The target was the ribonuclease P protein component from Planctomycetota.

Target sequence: MGSLSLIPPLRRWKEALLSDHRFPRSSRICRKSDFQVVFEHGVRCSTRHLRAVVHEAGRDESRLGLAVSRKVGNAVVRNRLKRRLREIFRCEKGASPCHRDMILIPRPGCSDLDFQSLKLQVVELLSRSVSSKASR

Starting minibinder: DDYKSDEEKLDFVLENFDEMARVFKKVFKENPELRERFYKYQDIFEPHQYDILDAMYDFLEDYKEDPSKAEELVEQFIESLEDLVQ

All structures and binding outcomes here were computed, and none was measured.

We began with Asp6→Glu/Pro47→Glu/Gln49→Lys. Asp6, in the binder's first helix, met target Phe23, Arg28 and Cys30; the other two, in helix 3, had no lasting partners. This candidate was predicted to outbind the starting design and became the baseline. Glu6 bridged to target Arg86 as well as Arg28, and Lys49 paired with target Asp20. Either new salt bridge could have helped.

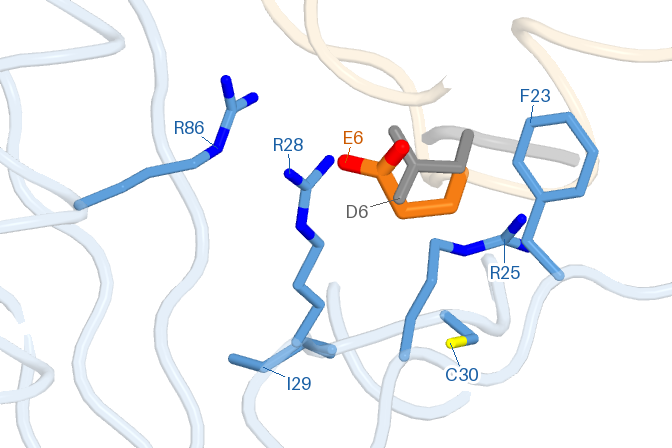
Asp6→Glu near target Arg28 and Arg86, with the old side chain gray, the new one orange and target residues blue. Dashes in these pictures mark polar contacts in a single prediction; the description keeps to bonds found in a majority of the models.

Next came Glu6→Asp/Glu36→Arg/Gln42→Ala. Glu6 held those arginines, Glu36 had no partner, and loop residue Gln42 hydrogen-bonded to target Arg12. The prediction was weakened binding. Asp6 no longer reached Arg86 and Ala42 lost the Arg12 bond, so shortening either side chain may have hurt.

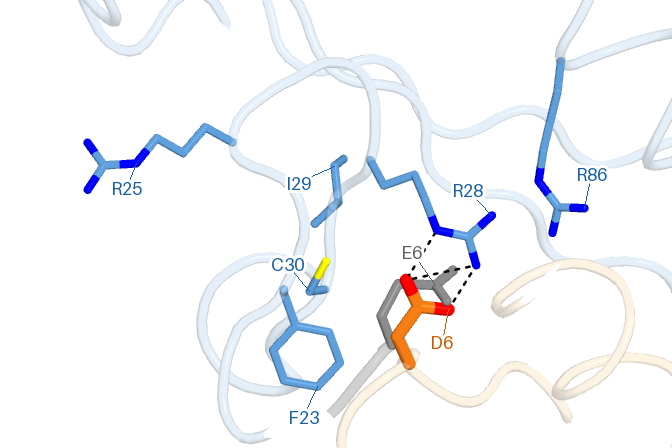
Glu6→Asp beside target Phe23, Arg28 and Arg86.

In Glu8→Arg/Phe24→Leu/Tyr41→Phe, the original residues respectively paired with target Lys32, rested on Leu10 and grazed Trp13. With these mutations in place, the modelled binder underperformed the baseline. Leu24 shifted to target Ile7 and Phe41 settled against Trp13, but Arg8 put positive charge beside Lys32, a likely penalty.

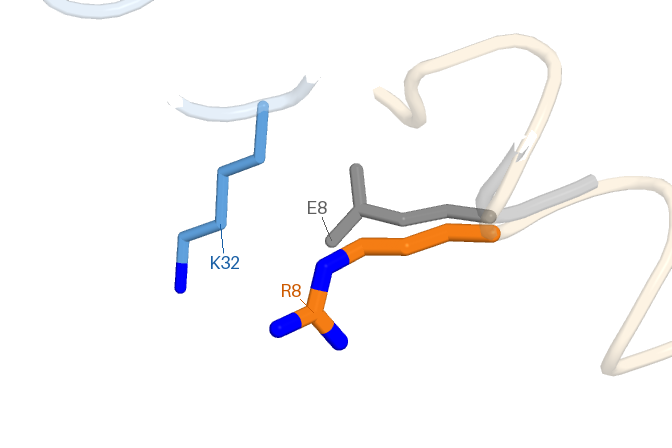
Glu8→Arg beside target Lys32.

Asp1→Trp/Phe38→His/Tyr50→Asp changed the free terminus, a helix 2 ring against target Ile7, Pro9, Leu10 and Trp13, and a helix 3 ring against target Phe23, Pro24 and Arg28. No effect on affinity was expected, and the baseline stayed. Trp1 brushed target Ile105, His38 kept only Pro9 and Leu10, and Asp50 paired with target Arg25 and Arg28. Salt bridges perhaps offset the lost packing.

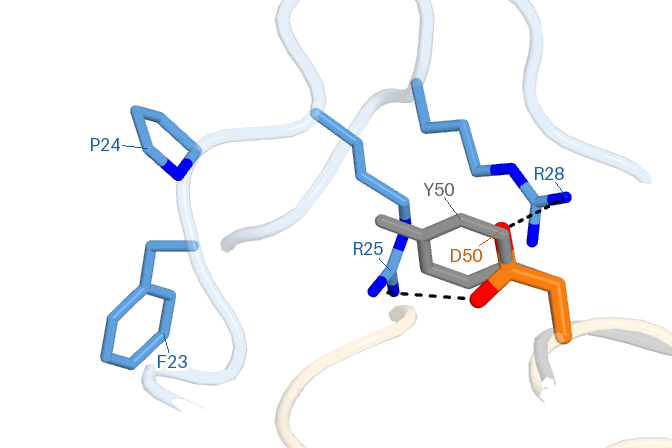
Tyr50→Asp among target Phe23, Pro24, Arg25 and Arg28.

Then came Glu7→Tyr/Asp43→Glu/Leu81→Arg. Glu7 shared a backbone hydrogen bond with target Cys30, while Asp43 and Leu81 skimmed target Arg12 and Trp13. Predicted affinity came out far behind the baseline. Tyr7 kept its bond and leaned on target Arg31; the others lost touch. Such small contact changes hardly explained the drop, though arginine may have disturbed the binder's own packing.

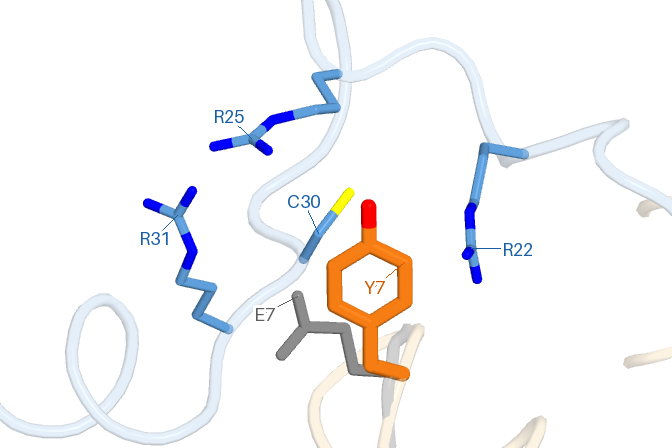
Glu7→Tyr near target Cys30 and Arg31.

Glu6→Ala/Glu8→Ile/Ser80→Glu replaced the acids paired with target Arg28, Arg86 and Lys32, plus a helix 4 serine near target Asn79. Afterwards, computed affinity was much lower. Ala6 and Ile8 still touched Cys30 and Lys32 on the target, and Glu80 lay against Asn79. The missing salt bridges plausibly mattered on so basic a surface.

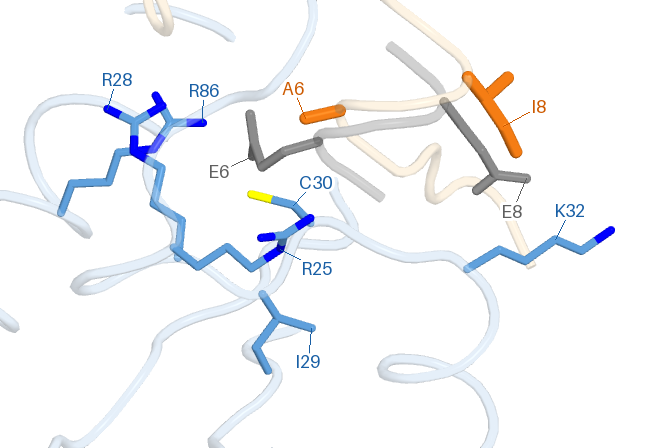
Glu6→Ala and Glu8→Ile near target Arg28, Lys32 and Arg86.

Glu7→Lys/Leu53→Val/Asp62→Tyr altered residues touching target Cys30, Phe23 and Arg78, respectively. This binder was predicted to underperform the baseline. Lys7 lost the backbone bond, Val53 added target Leu17, and Tyr62 traded its salt bridge for a hydrogen bond and contact with target Arg70 and Ala75. The lost bond or the added net positive charge could have been responsible.

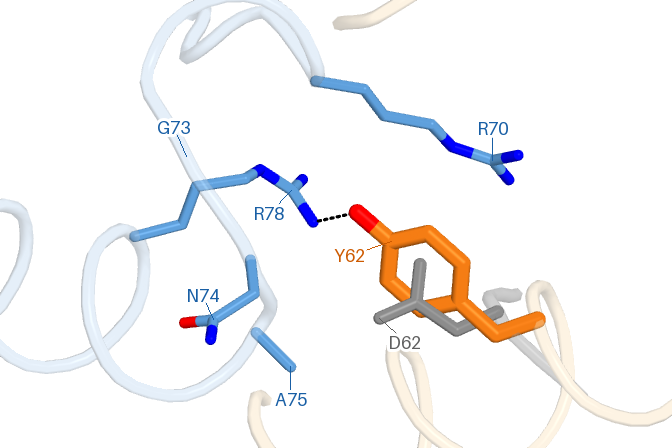
Asp62→Tyr among target Arg70, Ala75 and Arg78.

In Asp11→Glu/Ala21→Glu/Leu84→Ile, Asp11 had no partner, Ala21 touched target Leu6 from helix 1, and Leu84 lay against target Arg83. Modelled binding improved, making this the baseline. Glu11 stayed unengaged and Ile84 kept Arg83, while Glu21 met target Leu10 and bridged to Arg11. That pairing was the most visible possible cause, although the mutations were not tested separately.

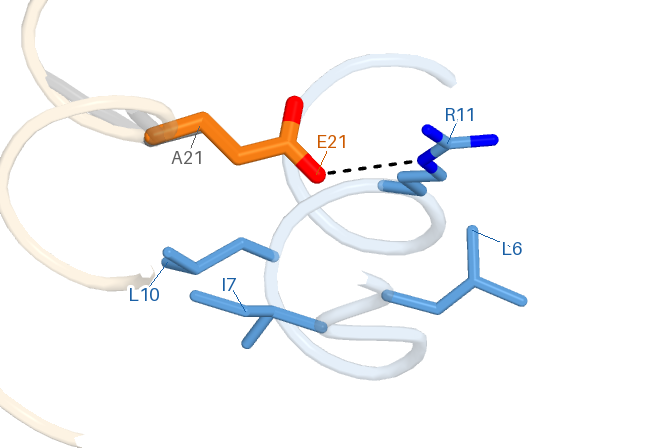
Ala21→Glu near target Leu6, Leu10 and Arg11.

Lys4→Arg/Phe24→Ile/Asp54→Glu involved a glancing contact with target Phe35, packing against Leu10 and a salt bridge to Arg86. With these in place, the binder roughly matched the baseline in predictions and was set aside. Arg4 stayed peripheral, Ile24 added target Ile7, and Glu54 also paired with target Lys82. Losses elsewhere, including binder Tyr50's contact with target Arg28, may have cancelled the gains.

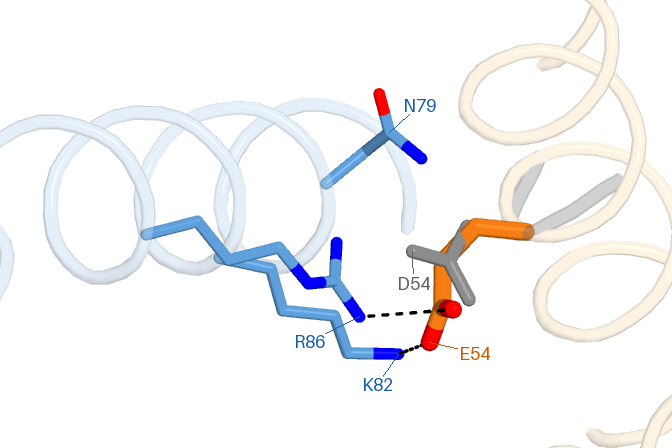
Asp54→Glu near target Lys82 and Arg86.

Tyr3→Arg/Phe24→Tyr/Tyr41→His changed three rings: Tyr3 lay against target Phe35, Phe39 and Ala67, Phe24 against Leu10, and Tyr41 just beside Trp13. Essentially no effect on affinity was predicted, so the baseline remained. Arg3 retained only Phe39 and the others kept their contacts, suggesting some tolerance at these positions.

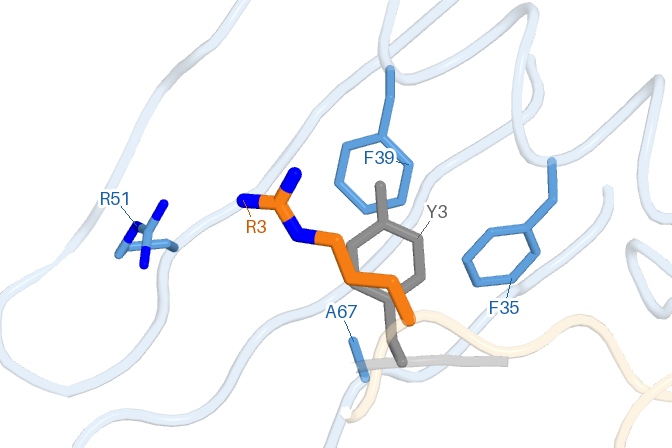
Tyr3→Arg near target Phe35, Phe39 and Ala67.

Glu6→Asp/Glu11→Asp/Ile84→Leu restored three starting residues. Glu6 had been bridging to target Arg86, Glu11 was free, and Ile84 touched target Arg83. The variant's computed affinity came out far behind. Asp6 paired with target Arg28 but missed Arg86, Asp11 stayed free, and Leu84 only grazed Arg83. Glu21 remained, so it evidently could not sustain the baseline's performance without these companions.

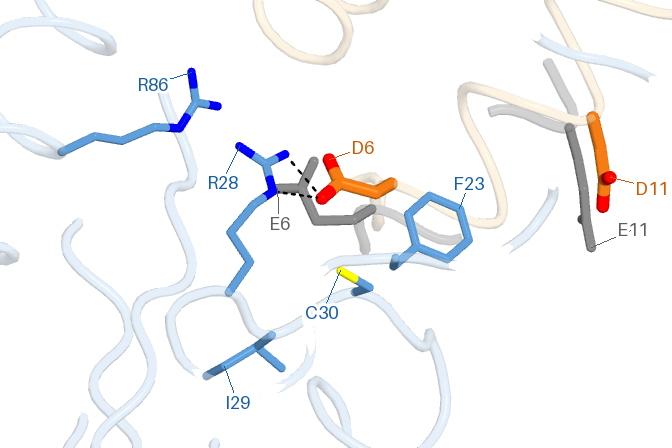
Glu6→Asp and Glu11→Asp, shown with target Arg28, Cys30 and Arg86.

Next was Ser5→Glu/Lys25→Arg/Tyr39→Lys. Ser5, in the opening loop, hydrogen-bonded to the target backbone at Cys30 and Lys32; Lys25 touched target Leu6, and Tyr39 covered target Ile7 and Pro9. After these mutations, predicted affinity was much lower. Glu5 stayed close without those bonds, Arg25 made only fleeting contacts, and Lys39 disengaged. Losing the hydroxyl's bonds or the ring's packing could each have been costly.

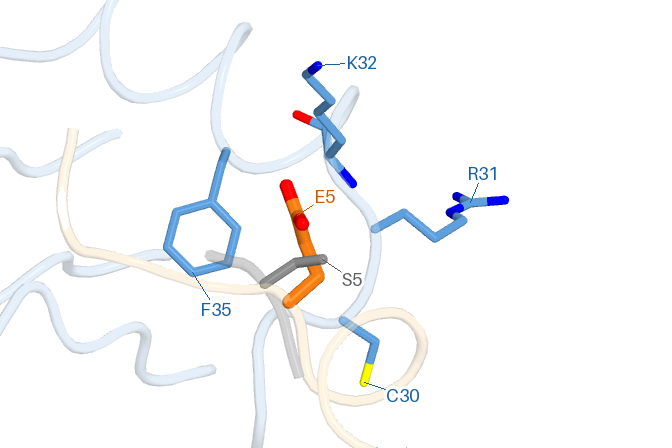
Ser5→Glu beside target Cys30, Arg31, Lys32 and Phe35.

Tyr39→Glu/Gln76→Ile/Glu79→Met replaced that same ring and two helix 4 residues touching target Val76, with Gln76 also meeting Asn74. This binder was predicted to underperform the baseline badly. Glu39 merely brushed target Leu6, Ile76 met target Ala75 and Val76, and Met79 lost contact. Either charge at binder position 39 had now accompanied a large drop, hinting that the ring mattered.

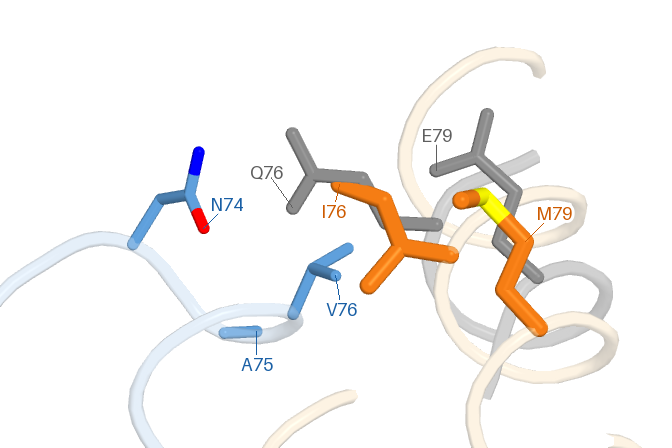
Gln76→Ile and Glu79→Met near target Asn74, Ala75 and Val76.

In Tyr3→Ile/Glu6→Ser/Tyr50→Asn, Tyr3 had covered target Phe35, Phe39 and Ala67, while Glu6 and Tyr50 both engaged target Phe23, Arg28 and Arg86. Modelled binding weakened sharply. Ile3 preserved its contacts, but Ser6 touched only target Pro24 and Asn50 only Arg28. Unlike the earlier Asp50, asparagine offered no compensating charge, and weakening both neighbors together probably undermined this patch.

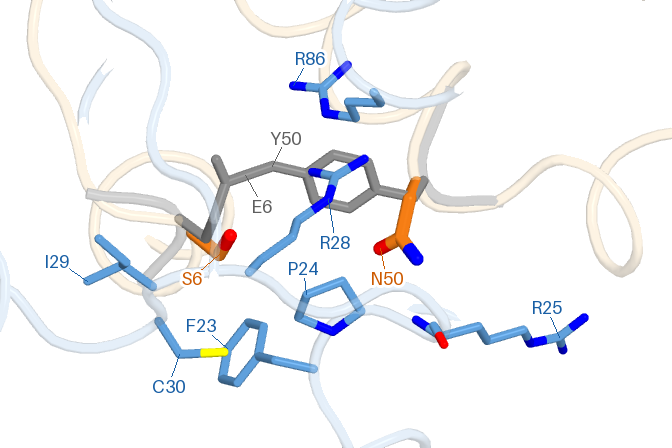
Glu6→Ser and Tyr50→Asn near target Phe23, Pro24, Arg28 and Arg86.

Glu6→Asp/Lys25→Ala/Tyr41→Phe changed residues that bridged to target Arg86, touched Leu6 and skimmed Trp13. With these in place, the binder underperformed the baseline in predictions. Ala25 met target Ile7 and Phe41 remained marginal. Asp6 again paired with target Arg28 alone, consistent with insufficient reach.

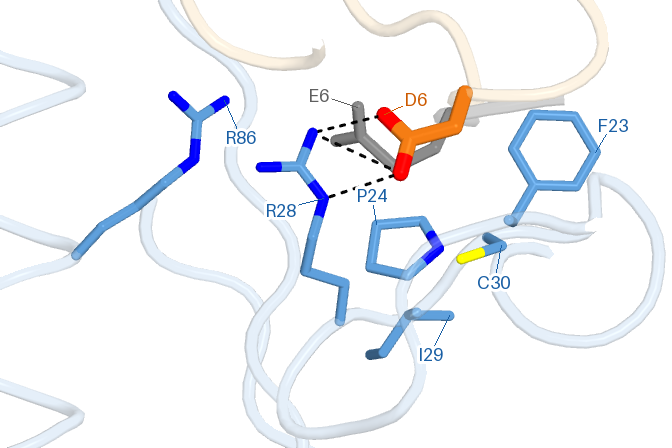
Glu6→Asp beside target Phe23, Arg28, Cys30 and Arg86.

Glu6→Asp/Glu21→Ile/Lys25→Ala repeated two of those mutations and replaced the glutamate contacting target Leu10 and Arg11. The expected effect on affinity was detrimental. Ile21 nestled against target Leu6 and Leu10, and Ala25 against Ile7, but the bridges from binder positions 6 and 21 to target Arg86 and Arg11 vanished. Nonpolar contact apparently did not make up for them.

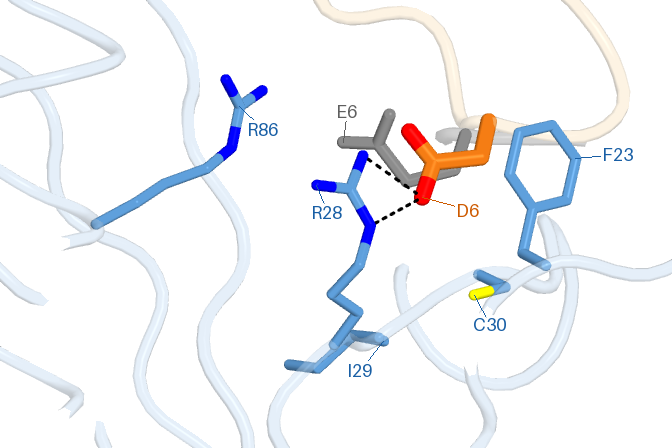
Glu6→Asp near target Arg28, Ile29 and Arg86.

Then we had Lys25→Ala/Gln42→Asp/Asp58→Ser. Lys25 touched target Leu6, Gln42 bonded to target Arg12 and Trp13, and Asp58, in helix 3, paired with target Arg78 and Lys82. Predicted affinity came out ahead, giving a new baseline. Ala25 met target Leu6 and Ile7, Asp42 made a backbone hydrogen bond with Arg12, and Ser58 bonded to target Asn79. A better local fit may have outweighed the lost salt bridges. Ala25's presence here also cast more suspicion on Asp6 in the preceding two candidates.

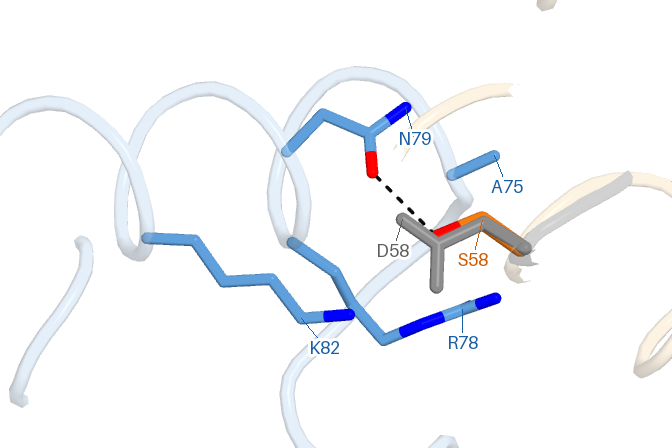
Asp58→Ser among target Ala75, Arg78, Asn79 and Lys82.

In Glu21→Trp/Phe24→Ile/Ser58→Asn, the first two residues lay against target Ile7 and Leu10, with Glu21 now bonding to Ile7's backbone; Ser58 met target Ala75 and Asn79. After these mutations, computed affinity was much lower. Trp21 spread onto target Leu4 and Arg11 but lost the hydrogen bond, Ile24 lost Ile7, and Asn58 kept only Asn79. Ile24 had appeared in a neutral candidate, so extra bulk at 21 or 58 seemed likelier to blame.

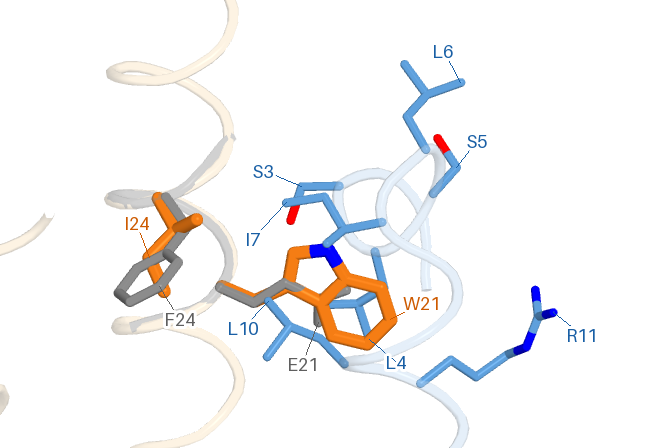
Glu21→Trp and Phe24→Ile near target Leu4, Ile7, Leu10 and Arg11.

The best design therefore carried Asp6→Glu/Asp11→Glu/Ala21→Glu/Lys25→Ala/Gln42→Asp/Pro47→Glu/Gln49→Lys/Asp58→Ser/Leu84→Ile. It was predicted to bind far better than the start, with a confidently modelled interface.

Final sequence: DDYKSEEEKLEFVLENFDEMERVFAKVFKENPELRERFYKYDDIFEEHKYDILDAMYSFLEDYKEDPSKAEELVEQFIESLEDIVQ

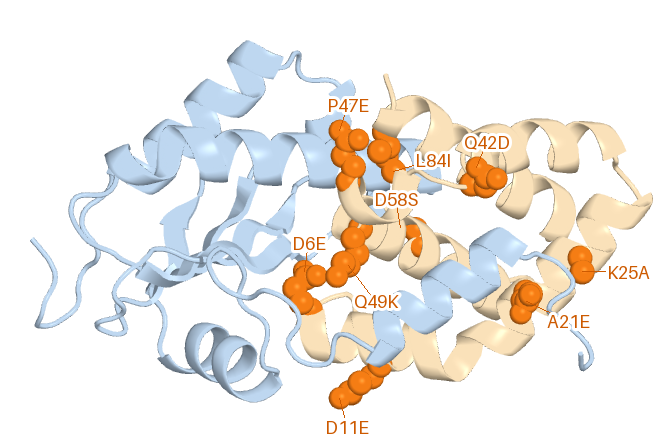
The final complex, with the target pale blue, the binder pale orange and side chains differing from the start as orange spheres.

So what did this target want? Mutations always came in groups, but the predictions favored well-placed acids against its basic surface: binder Glu6 reaching target Arg28 and Arg86, Glu8 facing Lys32, and Asp54 and Asp62 facing Arg86 and Arg78. They favored hydrogen bonds to the target backbone from binder Ser5, Glu7 and Glu21. They also favored nonpolar cover for target Ile7, Pro9, Leu10, Trp13 and Leu17, supplied by residues such as binder Tyr39 and the unmutated Phe45. Binder Lys49 suited target Asp20, small residues suited binder positions 25 and 58, and position 50 accepted a ring or an acid.

The predictions argued against shortening binder Glu6, putting positive charge at 7 or 8, placing either charge at 39, replacing Ser5 with glutamate, or swapping Glu21 for a large hydrophobic residue. On this target, extra contacts alone did not reliably improve predicted binding.